# Refining a minibinder against a thioredoxin family protein

The target is a thioredoxin family protein from Methanomicrobia.

Target sequence: MKVEIFGPEPSCVECKASLKNAKKAVKELGLDIEVVKKNVISDEGRKLGIALTPALVIDGKVIKLGSVPSKDAVKAAIERMLKMLEEEIEVVNTRIKELRR

Starting binder: NDDDEAAEARREFGRWVRRNFEYLVDVLAEYRRRLPPGEAREIIRAALRNFLRHVRNRAREIAQ

This is the structural model for those sequences.
């Protein structure tokens, strides 16, 4: 899992604020998650269809567009993604047990 | 000299604006094709306001 801030290059004031908030959120969660700035003008930006910046992207999914995400918003988004992953793993484990019968 | 440096900074700003606008046009063209006209229009308006905000902020940074 990584946290990405998409925005114009060079990094603008909003990109810098977004990175600061995201790094704080990761630190408060005690997680070793990479937080990076990405150029919105890129193949990845085009594939994600990013039309408003800054954009918060977590694990390849666009979470927020067009404004600086708060520390608490980033924290909540990471927690939600982790919960979804835990649920997905549990479903897969149940299906594996059913197939082994 | 200072006049040459100012002229180059303005040319670089112009190139930056053009690059970012060309990207935006490409992405918005996809939304216009895929979405109902009303929804596409709203996204285009929001994206243009967002773009202009970034252009103004960039211009201020360069002027400092």
């Amino acid at each position: 899992m990584k946290v990405e801030i998409f925005g114009p290059e060079p990094s603008c004031v909003e990109c810098k604020a977004s990175l600061k908030n995201a790094k704080k959120a990761v630190k408060e969660l005690g997680l070793d998650i990479e937080v990076v700035k990405k150029n919105v003008i890129s193949d990845e930006g085009r594939k994600l269809g990013i039309a408003l910046t800054p954009a918060l992207v977590i694990d390849g999914k666009v979470i927020k567009l067009g404004s600086v995400p708060s520390k608490d918003a980033v924290k909540a988004a990471i927690e939600r993604m982790l919960k979804m992953l835990e649920e997905e793993i549990e479903v897969v484990n149940t299906r594996i047990k059913e197939l082994r019968r | 000299n200072d006049d040459d440096e100012a002229a180059e900074a303005r040319r670089e700003f112009g190139r930056w604006v053009r690059r970012n606008f060309e990207y935006l046009v490409d992405v918005l063209a996809e939304y216009r094709r895929r979405l109902p006209p009303g929804e596409a229009r709203e996204i285009i308006r929001a994206a243009l306001r967002n773009f202009l905000r970034h252009v103004r902020n960039r211009a201020r940074e360069i002027a400092q």

All structures and binding outcomes described here come from computation, not measurement.

## The interface rim and the surface around target Ala51

Does predicted binding go down when the binder's Asn1 changes to Gly, Asn20 to Gln and Tyr31 to Leu?

Result: No, it is predicted to go up. Tyr31 rests on target Gly49 and hydrogen-bonds to its backbone, whereas Leu31 only grazes target Gly49 and Ala51. Gln20 sits more loosely against target Ile41 than Asn20 does, and position 1 makes no lasting contact. These lighter contacts do not explain the gain. This candidate becomes the template, the design on which further mutations are made.

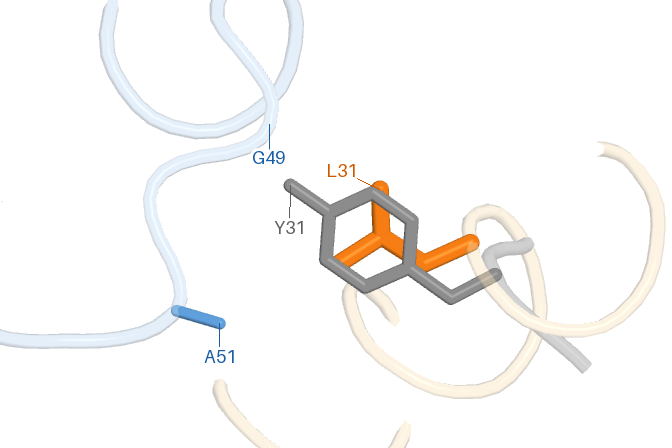
Tyr31 to Leu beside target Gly49 and Ala51, with the old side chain gray, the new one orange and target residues blue. These views use one predicted model apiece and draw its polar contacts as dashes; a bond that most other predictions lack is treated as absent in the text.

Up, down or flat: where does predicted binding go after Leu31 to Ile, Ala47 to Leu and Glu61 to Arg?

Result: Far down, with no reliable bound structure predicted. In the template, Ala47 nestles against target Ala51 and Leu52, while Leu31 and Glu61 touch the target only lightly. Leucine may be too bulky at position 47, though that mutation is not tested alone.

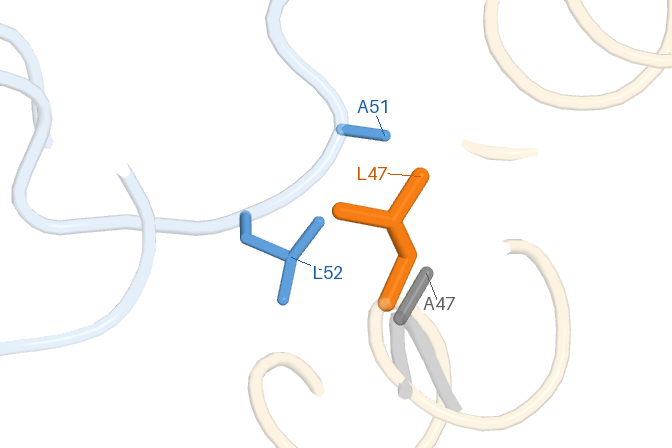
Ala47 to Leu, overlaid on the template's pose beside target Ala51 and Leu52.

Is the interaction likely to be reinforced by Arg19 to Leu, Asp26 to Ile and Arg58 to Leu?

Result: No, it is predicted to be badly undermined, and the binder's placement becomes uncertain. The template's Asp26 forms a salt bridge with target Arg46, Arg58 lies against target Pro10, and Arg19 brushes target Ile41. Isoleucine cannot replace the charge pairing, which may account for part of the loss.

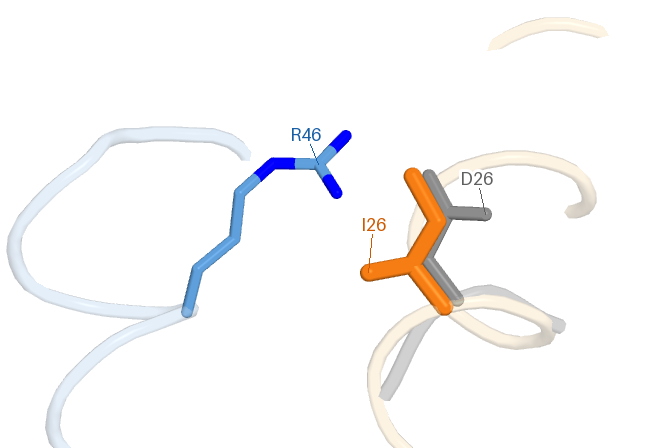
Asp26 to Ile, overlaid on the template's pose beside target Arg46.

## The target backbone from Gly45 to Thr53

Would a candidate with Asp26 to Ala, His54 to Leu and Glu61 to Leu be preferred over the template?

Result: No, the template is predicted to bind far better. Its His54 presses against target Thr53, hydrogen-bonding to both backbone and side chain. Leucine's side chain cannot make such bonds, and Ala26 cannot pair with target Arg46. Either loss could explain why no dependable complex emerges.

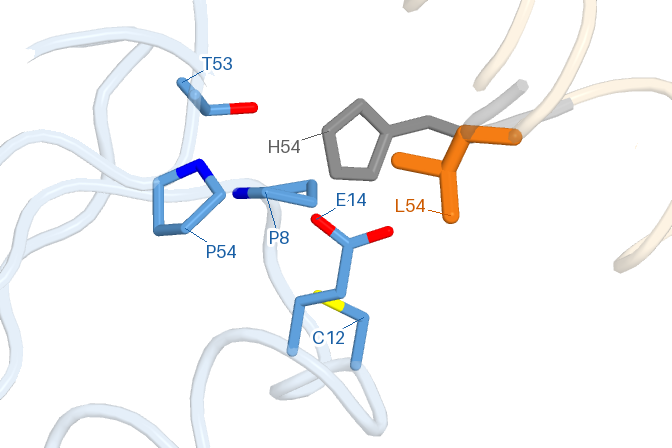
His54 to Leu, overlaid on the template's pose near target Pro8, Cys12, Glu14, Thr53 and Pro54.

Would Gln20 to Met and Ala47 to Leu hurt the binder's modelled grip?

Result: Yes, predicted binding weakens sharply, leaving no trustworthy pose. Gln20 only skims target Pro8 and Ile41, but Ala47 fits closely against target Ala51 and Leu52. Seeing Leu47 again, in different company, strengthens the suspicion of crowding without clearing Met20.

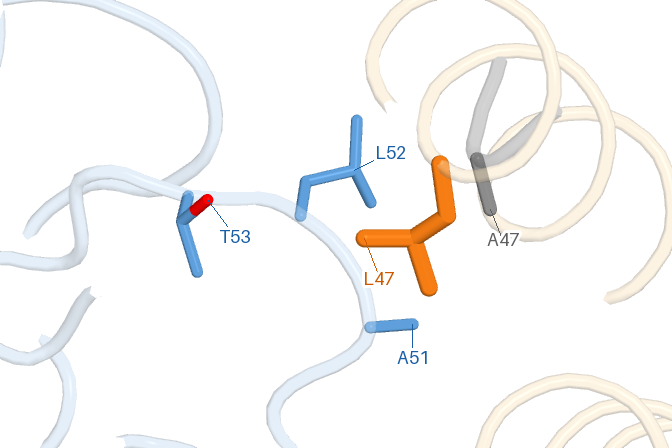
Ala47 to Leu, overlaid on the template's pose beside target Ala51, Leu52 and Thr53.

After Gln20 to Arg, Leu24 to Val and Asn50 to Tyr, does predicted binding go down?

Result: Yes, steeply, and the binder cannot be placed reliably. The template's Asn50 leans on target Leu52 and hydrogen-bonds to the backbone of target Thr53 and Gly66. A large tyrosine ring probably cannot reproduce that small amide's geometry. Valine may also fall short of target Ala51, which Leu24 reaches.

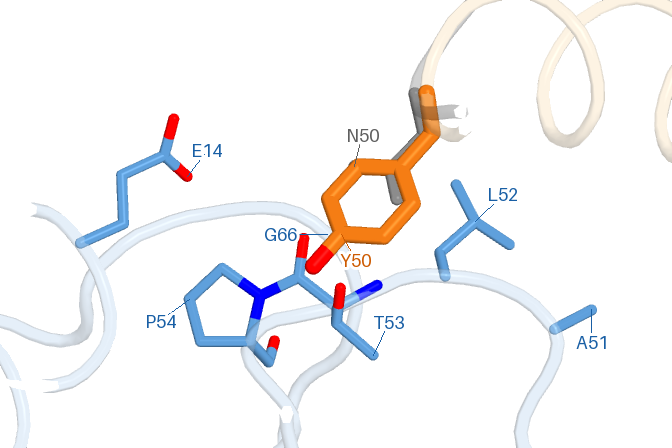
Asn50 to Tyr, overlaid on the template's pose near target Leu52, Thr53 and Gly66.

Is predicted binding up, down or flat after Glu42 to Arg, Ala47 to Gly and Arg58 to Ile?

Result: Far down, with no convincing complex. Glu42 has no stable target contact to lose. Glycine removes the Ala47 methyl group that meets target Ala51 and Leu52, and it tends to destabilize helices. Isoleucine may also be a poor substitute for the long Arg58 side chain against target Pro10.

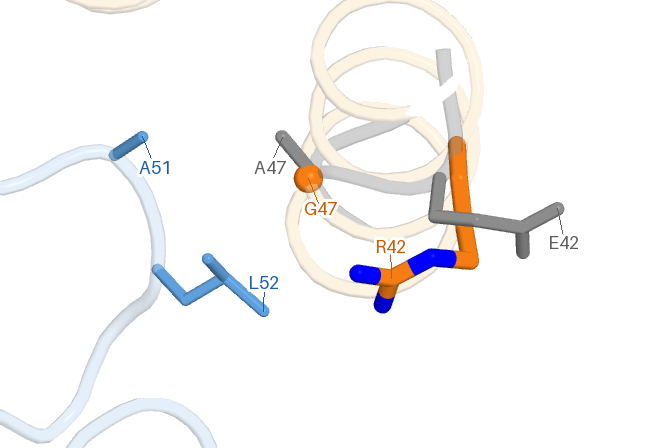
Ala47 to Gly and Glu42 to Arg, overlaid on the template's pose with target Ala51 and Leu52.

Are Tyr23 to Leu and Leu24 to Ala likely to reinforce the interaction?

Result: No, it is predicted to be greatly weakened, and its geometry becomes unclear. Tyr23 spreads across target Val40, Ile41, Gly45, Arg46 and Ile50, hydrogen-bonding to the backbone of Gly45 and Ile50. Leucine offers neither the broad ring nor the hydroxyl, and Ala24 has less reach toward target Ala51. Together they probably leave this patch underfilled.

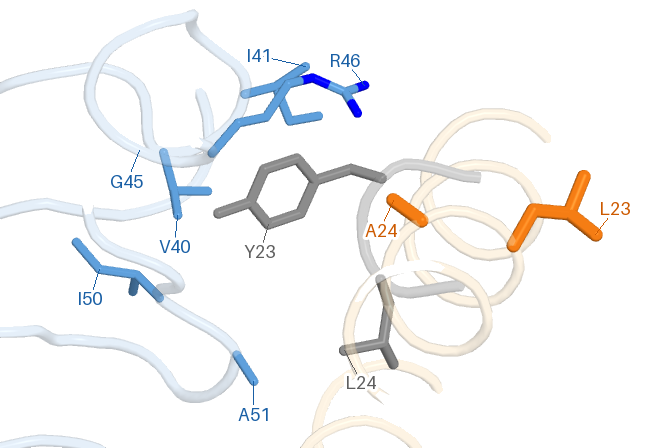
Tyr23 to Leu and Leu24 to Ala, overlaid on the template's pose near target Val40, Ile41, Gly45, Arg46, Ile50 and Ala51.

## Around target Ile41, Leu52 and Glu14

Would a candidate with Arg19 to Asp and Ile43 to Leu be preferred for engaging the target?

Result: Yes, it is predicted to bind better and becomes the template. Asp19 grazes target Ile41 just as arginine does, while Leu43 gains a light touch on target Leu52. Elsewhere, binder Val27 now rests against target Arg46, and binder Asn57 hydrogen-bonds to target Glu14. The benefit may come from subtly better seating of both helices, though neither mutation can take sole credit.

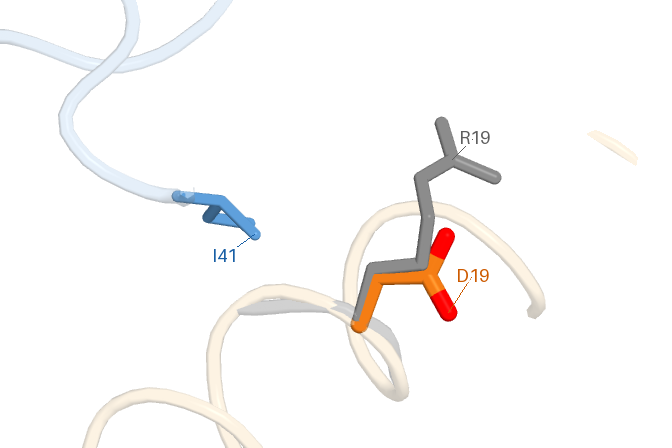
Arg19 to Asp beside target Ile41.

Would Ala46 to Ser, Arg53 to Leu and Glu61 to Gln hurt the predicted grip?

Result: Yes, severely, and no reliable pose remains. Arg53 forms a salt bridge with target Glu14 and hydrogen-bonds to the backbone of target Gly66; leucine can do neither. That makes it the leading suspect, since Ala46 merely brushes target Leu52 and Glu61 skims target Cys12 and Val13.

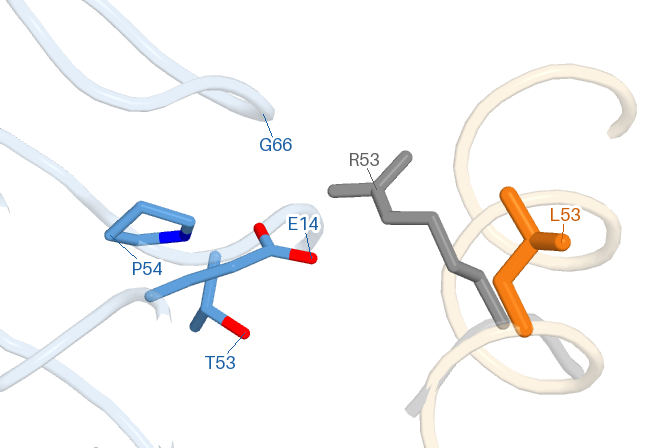
Arg53 to Leu, overlaid on the template's pose near target Glu14, Thr53, Pro54 and Gly66.

Does predicted binding fall after Ala46 to Val and Glu61 to Asp?

Result: Yes, it falls a long way. Val46 makes fuller contact with target Leu52, but the binder shifts and its Val27 loses contact with target Arg46. The shorter Asp61 also gives up the light touch on target Cys12 and Val13. Extra bulk at position 46 may improve local packing at the expense of the overall fit.

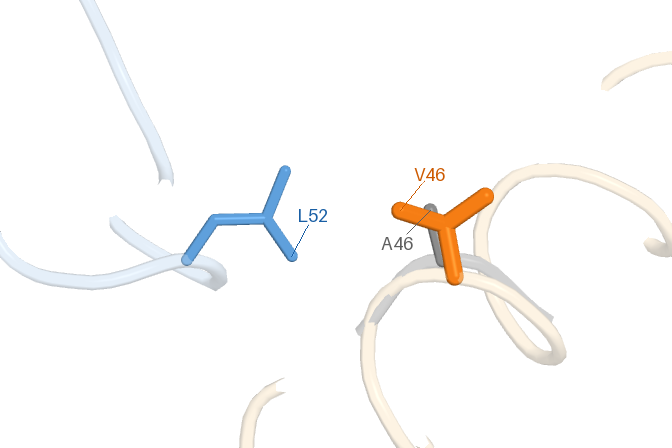
Ala46 to Val beside target Leu52.

Up, down or flat: what is predicted for Ala47 to Val, Asn50 to Gln and Arg53 to Met?

Result: Predicted binding is far down, with the pose unresolved. Valine adds a branch where Ala47 meets target Ala51 and Leu52. Glutamine keeps the Asn50 amide but may carry it too far for the backbone of target Thr53 and Gly66. Methionine lacks the charge that pairs with target Glu14. Any of these could contribute.

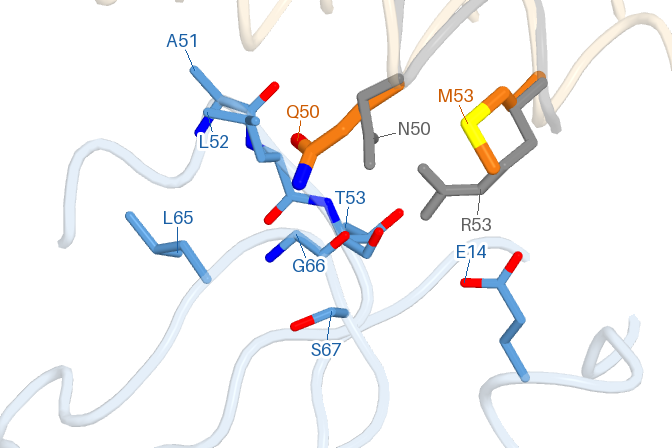
Asn50 to Gln and Arg53 to Met, overlaid on the template's pose near target Glu14, Leu52, Thr53 and Gly66.

Is the interaction likely to be reinforced by Trp16 to Tyr, Asn57 to Asp and Glu61 to Asp?

Result: No, it is predicted to weaken. Tyr16 lies against target Pro8 but lacks tryptophan's hydrogen bond to the backbone of target Glu9. Asp57 replaces a hydrogen bond to target Glu14 with a nearby like charge, which is probably repulsive. Asp61 again loses touch with the target, and closer contact between binder Gln20 and target Ile41 appears not to compensate.

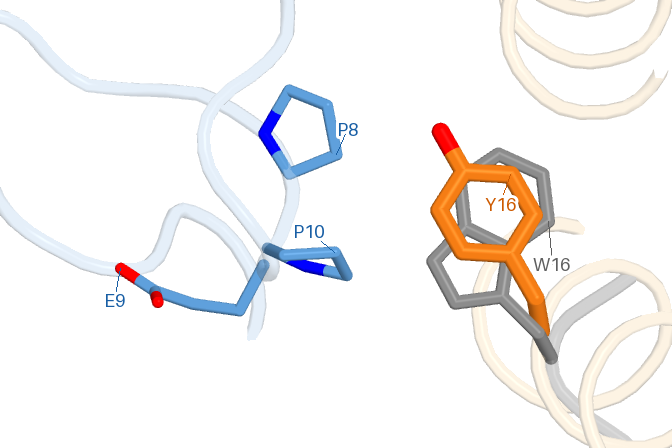
Trp16 to Tyr beside target Pro8, Glu9 and Pro10.

Would a candidate with Arg10 to Leu, Glu12 to Ala and Asn57 to Ser be preferred over the template?

Result: No, predicted binding is about equal, so the template stays. Binder positions 10 and 12 make no lasting target contact. Ser57 drops the hydrogen bond to target Glu14, and binder His54 loses its packing against target Thr53. The Asn57 bond therefore looks dispensable, unless the other mutations offset its loss.

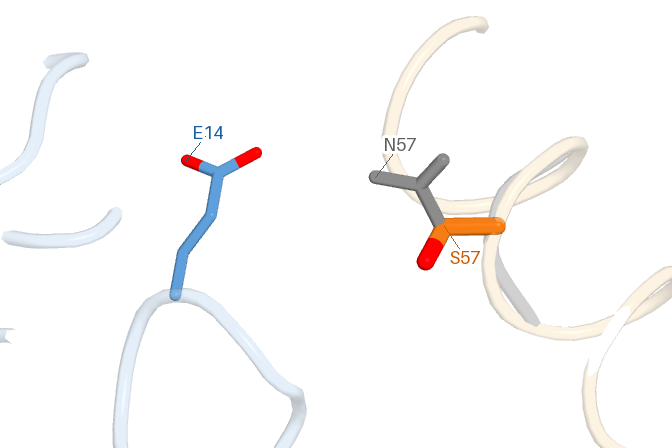
Asn57 to Ser beside target Glu14.

## The flanks of the interface and the helices behind it

Would Val27 to Ile, Leu28 to Ala and Arg58 to Trp hurt the modelled grip?

Result: Yes, binding is expected to be much weaker, and the placement is unreliable. Val27 fits against target Arg46, Gly49 and Ala51, Leu28 grazes that same alanine, and Arg58 meets target Pro10. Ile27 or Trp58 may crowd these surfaces, while Ala28 may remove support.

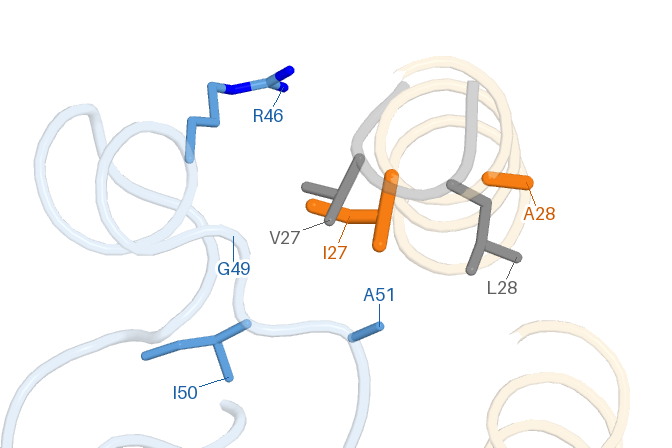
Val27 to Ile and Leu28 to Ala, overlaid on the template's pose near target Arg46, Gly49, Ile50 and Ala51.

After Gln20 to Asn, Leu31 to Tyr and Leu43 to Ile, does predicted binding go down?

Result: Yes, drastically, with no dependable complex. These mutations restore starting residues at lightly touching positions: Gln20 by target Pro8 and Ile41, Leu31 by target Gly49 and Ala51, and Leu43 by target Leu52. Such faint contacts do not explain the size of the drop. The starting binder accommodates all three residues, so their effect may depend on context, perhaps on the binder's Asp19.

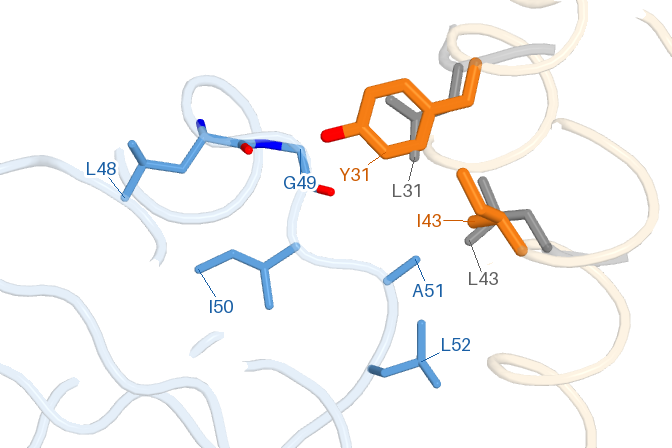
Leu31 to Tyr and Leu43 to Ile, overlaid on the template's pose near target Gly49, Ala51 and Leu52.

Is predicted binding up, down or flat after Asp19 to Asn, Arg53 to Phe and Arg58 to Ala?

Result: Far down, and the bound arrangement is uncertain. Phenylalanine cannot supply the polar links from Arg53 to target Glu14 and Gly66, and alanine probably cannot reach target Pro10. These seem likelier causes than the change at Asp19, which only skims target Ile41.

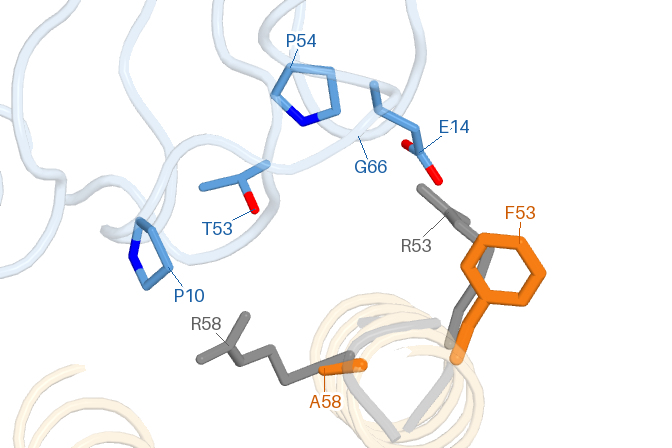
Arg53 to Phe and Arg58 to Ala, overlaid on the template's pose near target Pro10, Glu14 and Gly66.

Is the interaction likely to be reinforced by changing the binder's Arg10 to Leu, Val17 to Ile and Leu52 to Ala?

Result: Yes, it is predicted to strengthen, and all three mutations are kept. None of these positions holds a lasting target contact before or after, so direct contacts do not explain the gain. A change in how the binder's own helices fit together is one possibility.

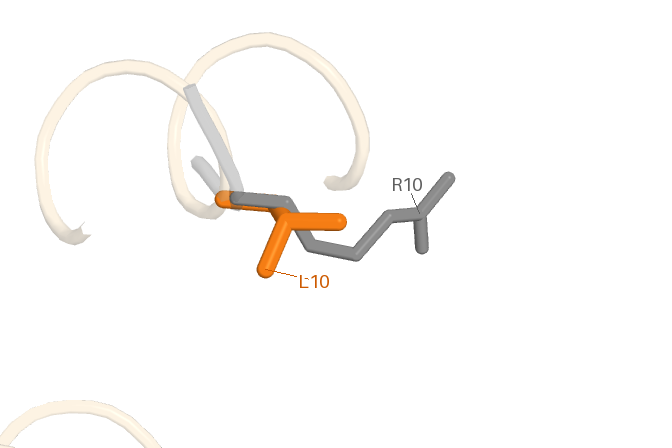
Arg10 to Leu, with no target residue close enough to be drawn.

## The interface as a whole

This last candidate is the best overall and is predicted to bind far better than the starting design. It carries Asn1 to Gly, Arg10 to Leu, Val17 to Ile, Arg19 to Asp, Asn20 to Gln, Tyr31 to Leu, Ile43 to Leu and Leu52 to Ala.

Final binder: GDDDEAAEALREFGRWIRDQFEYLVDVLAELRRRLPPGEARELIRAALRNFARHVRNRAREIAQ

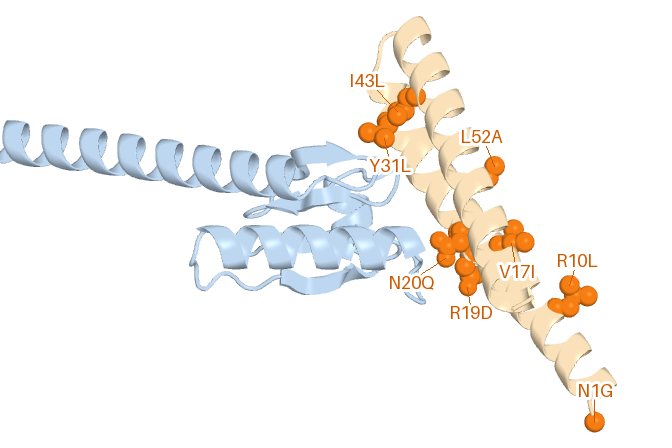
The final complex, with the target pale blue, the binder pale orange and side chains that differ from the start shown as orange spheres.

The predictions favor preserving the central contacts while adjusting the rim and scaffold. Because mutations always come in groups, preferences at single positions remain inferences.

On the binder's first helix, they favor aromatics that also hydrogen-bond to the target backbone: Trp16 at target Pro8 and Glu9, and Tyr23 across the patch around target Ile41, Gly45 and Ile50. Leu24 and Val27 provide moderately sized hydrophobic cover for target Ala51, and acidic Asp26 pairs with target Arg46.

On the second helix, they favor a small Ala47 against target Leu52, a short Asn50 amide linking target Thr53 and Gly66, a positive Arg53 for target Glu14, and a hydrogen-bonding His54 at target Thr53. Long side chains complete this face, with Arg58 against target Pro10 and Glu61 hydrogen-bonding to the backbone of target Val13 in the final model.

The predictions argue against added bulk at binder positions 46 and 47, glycine at 47, a negative charge beside target Glu14, and hydrophobic replacements for the binder's polar anchors.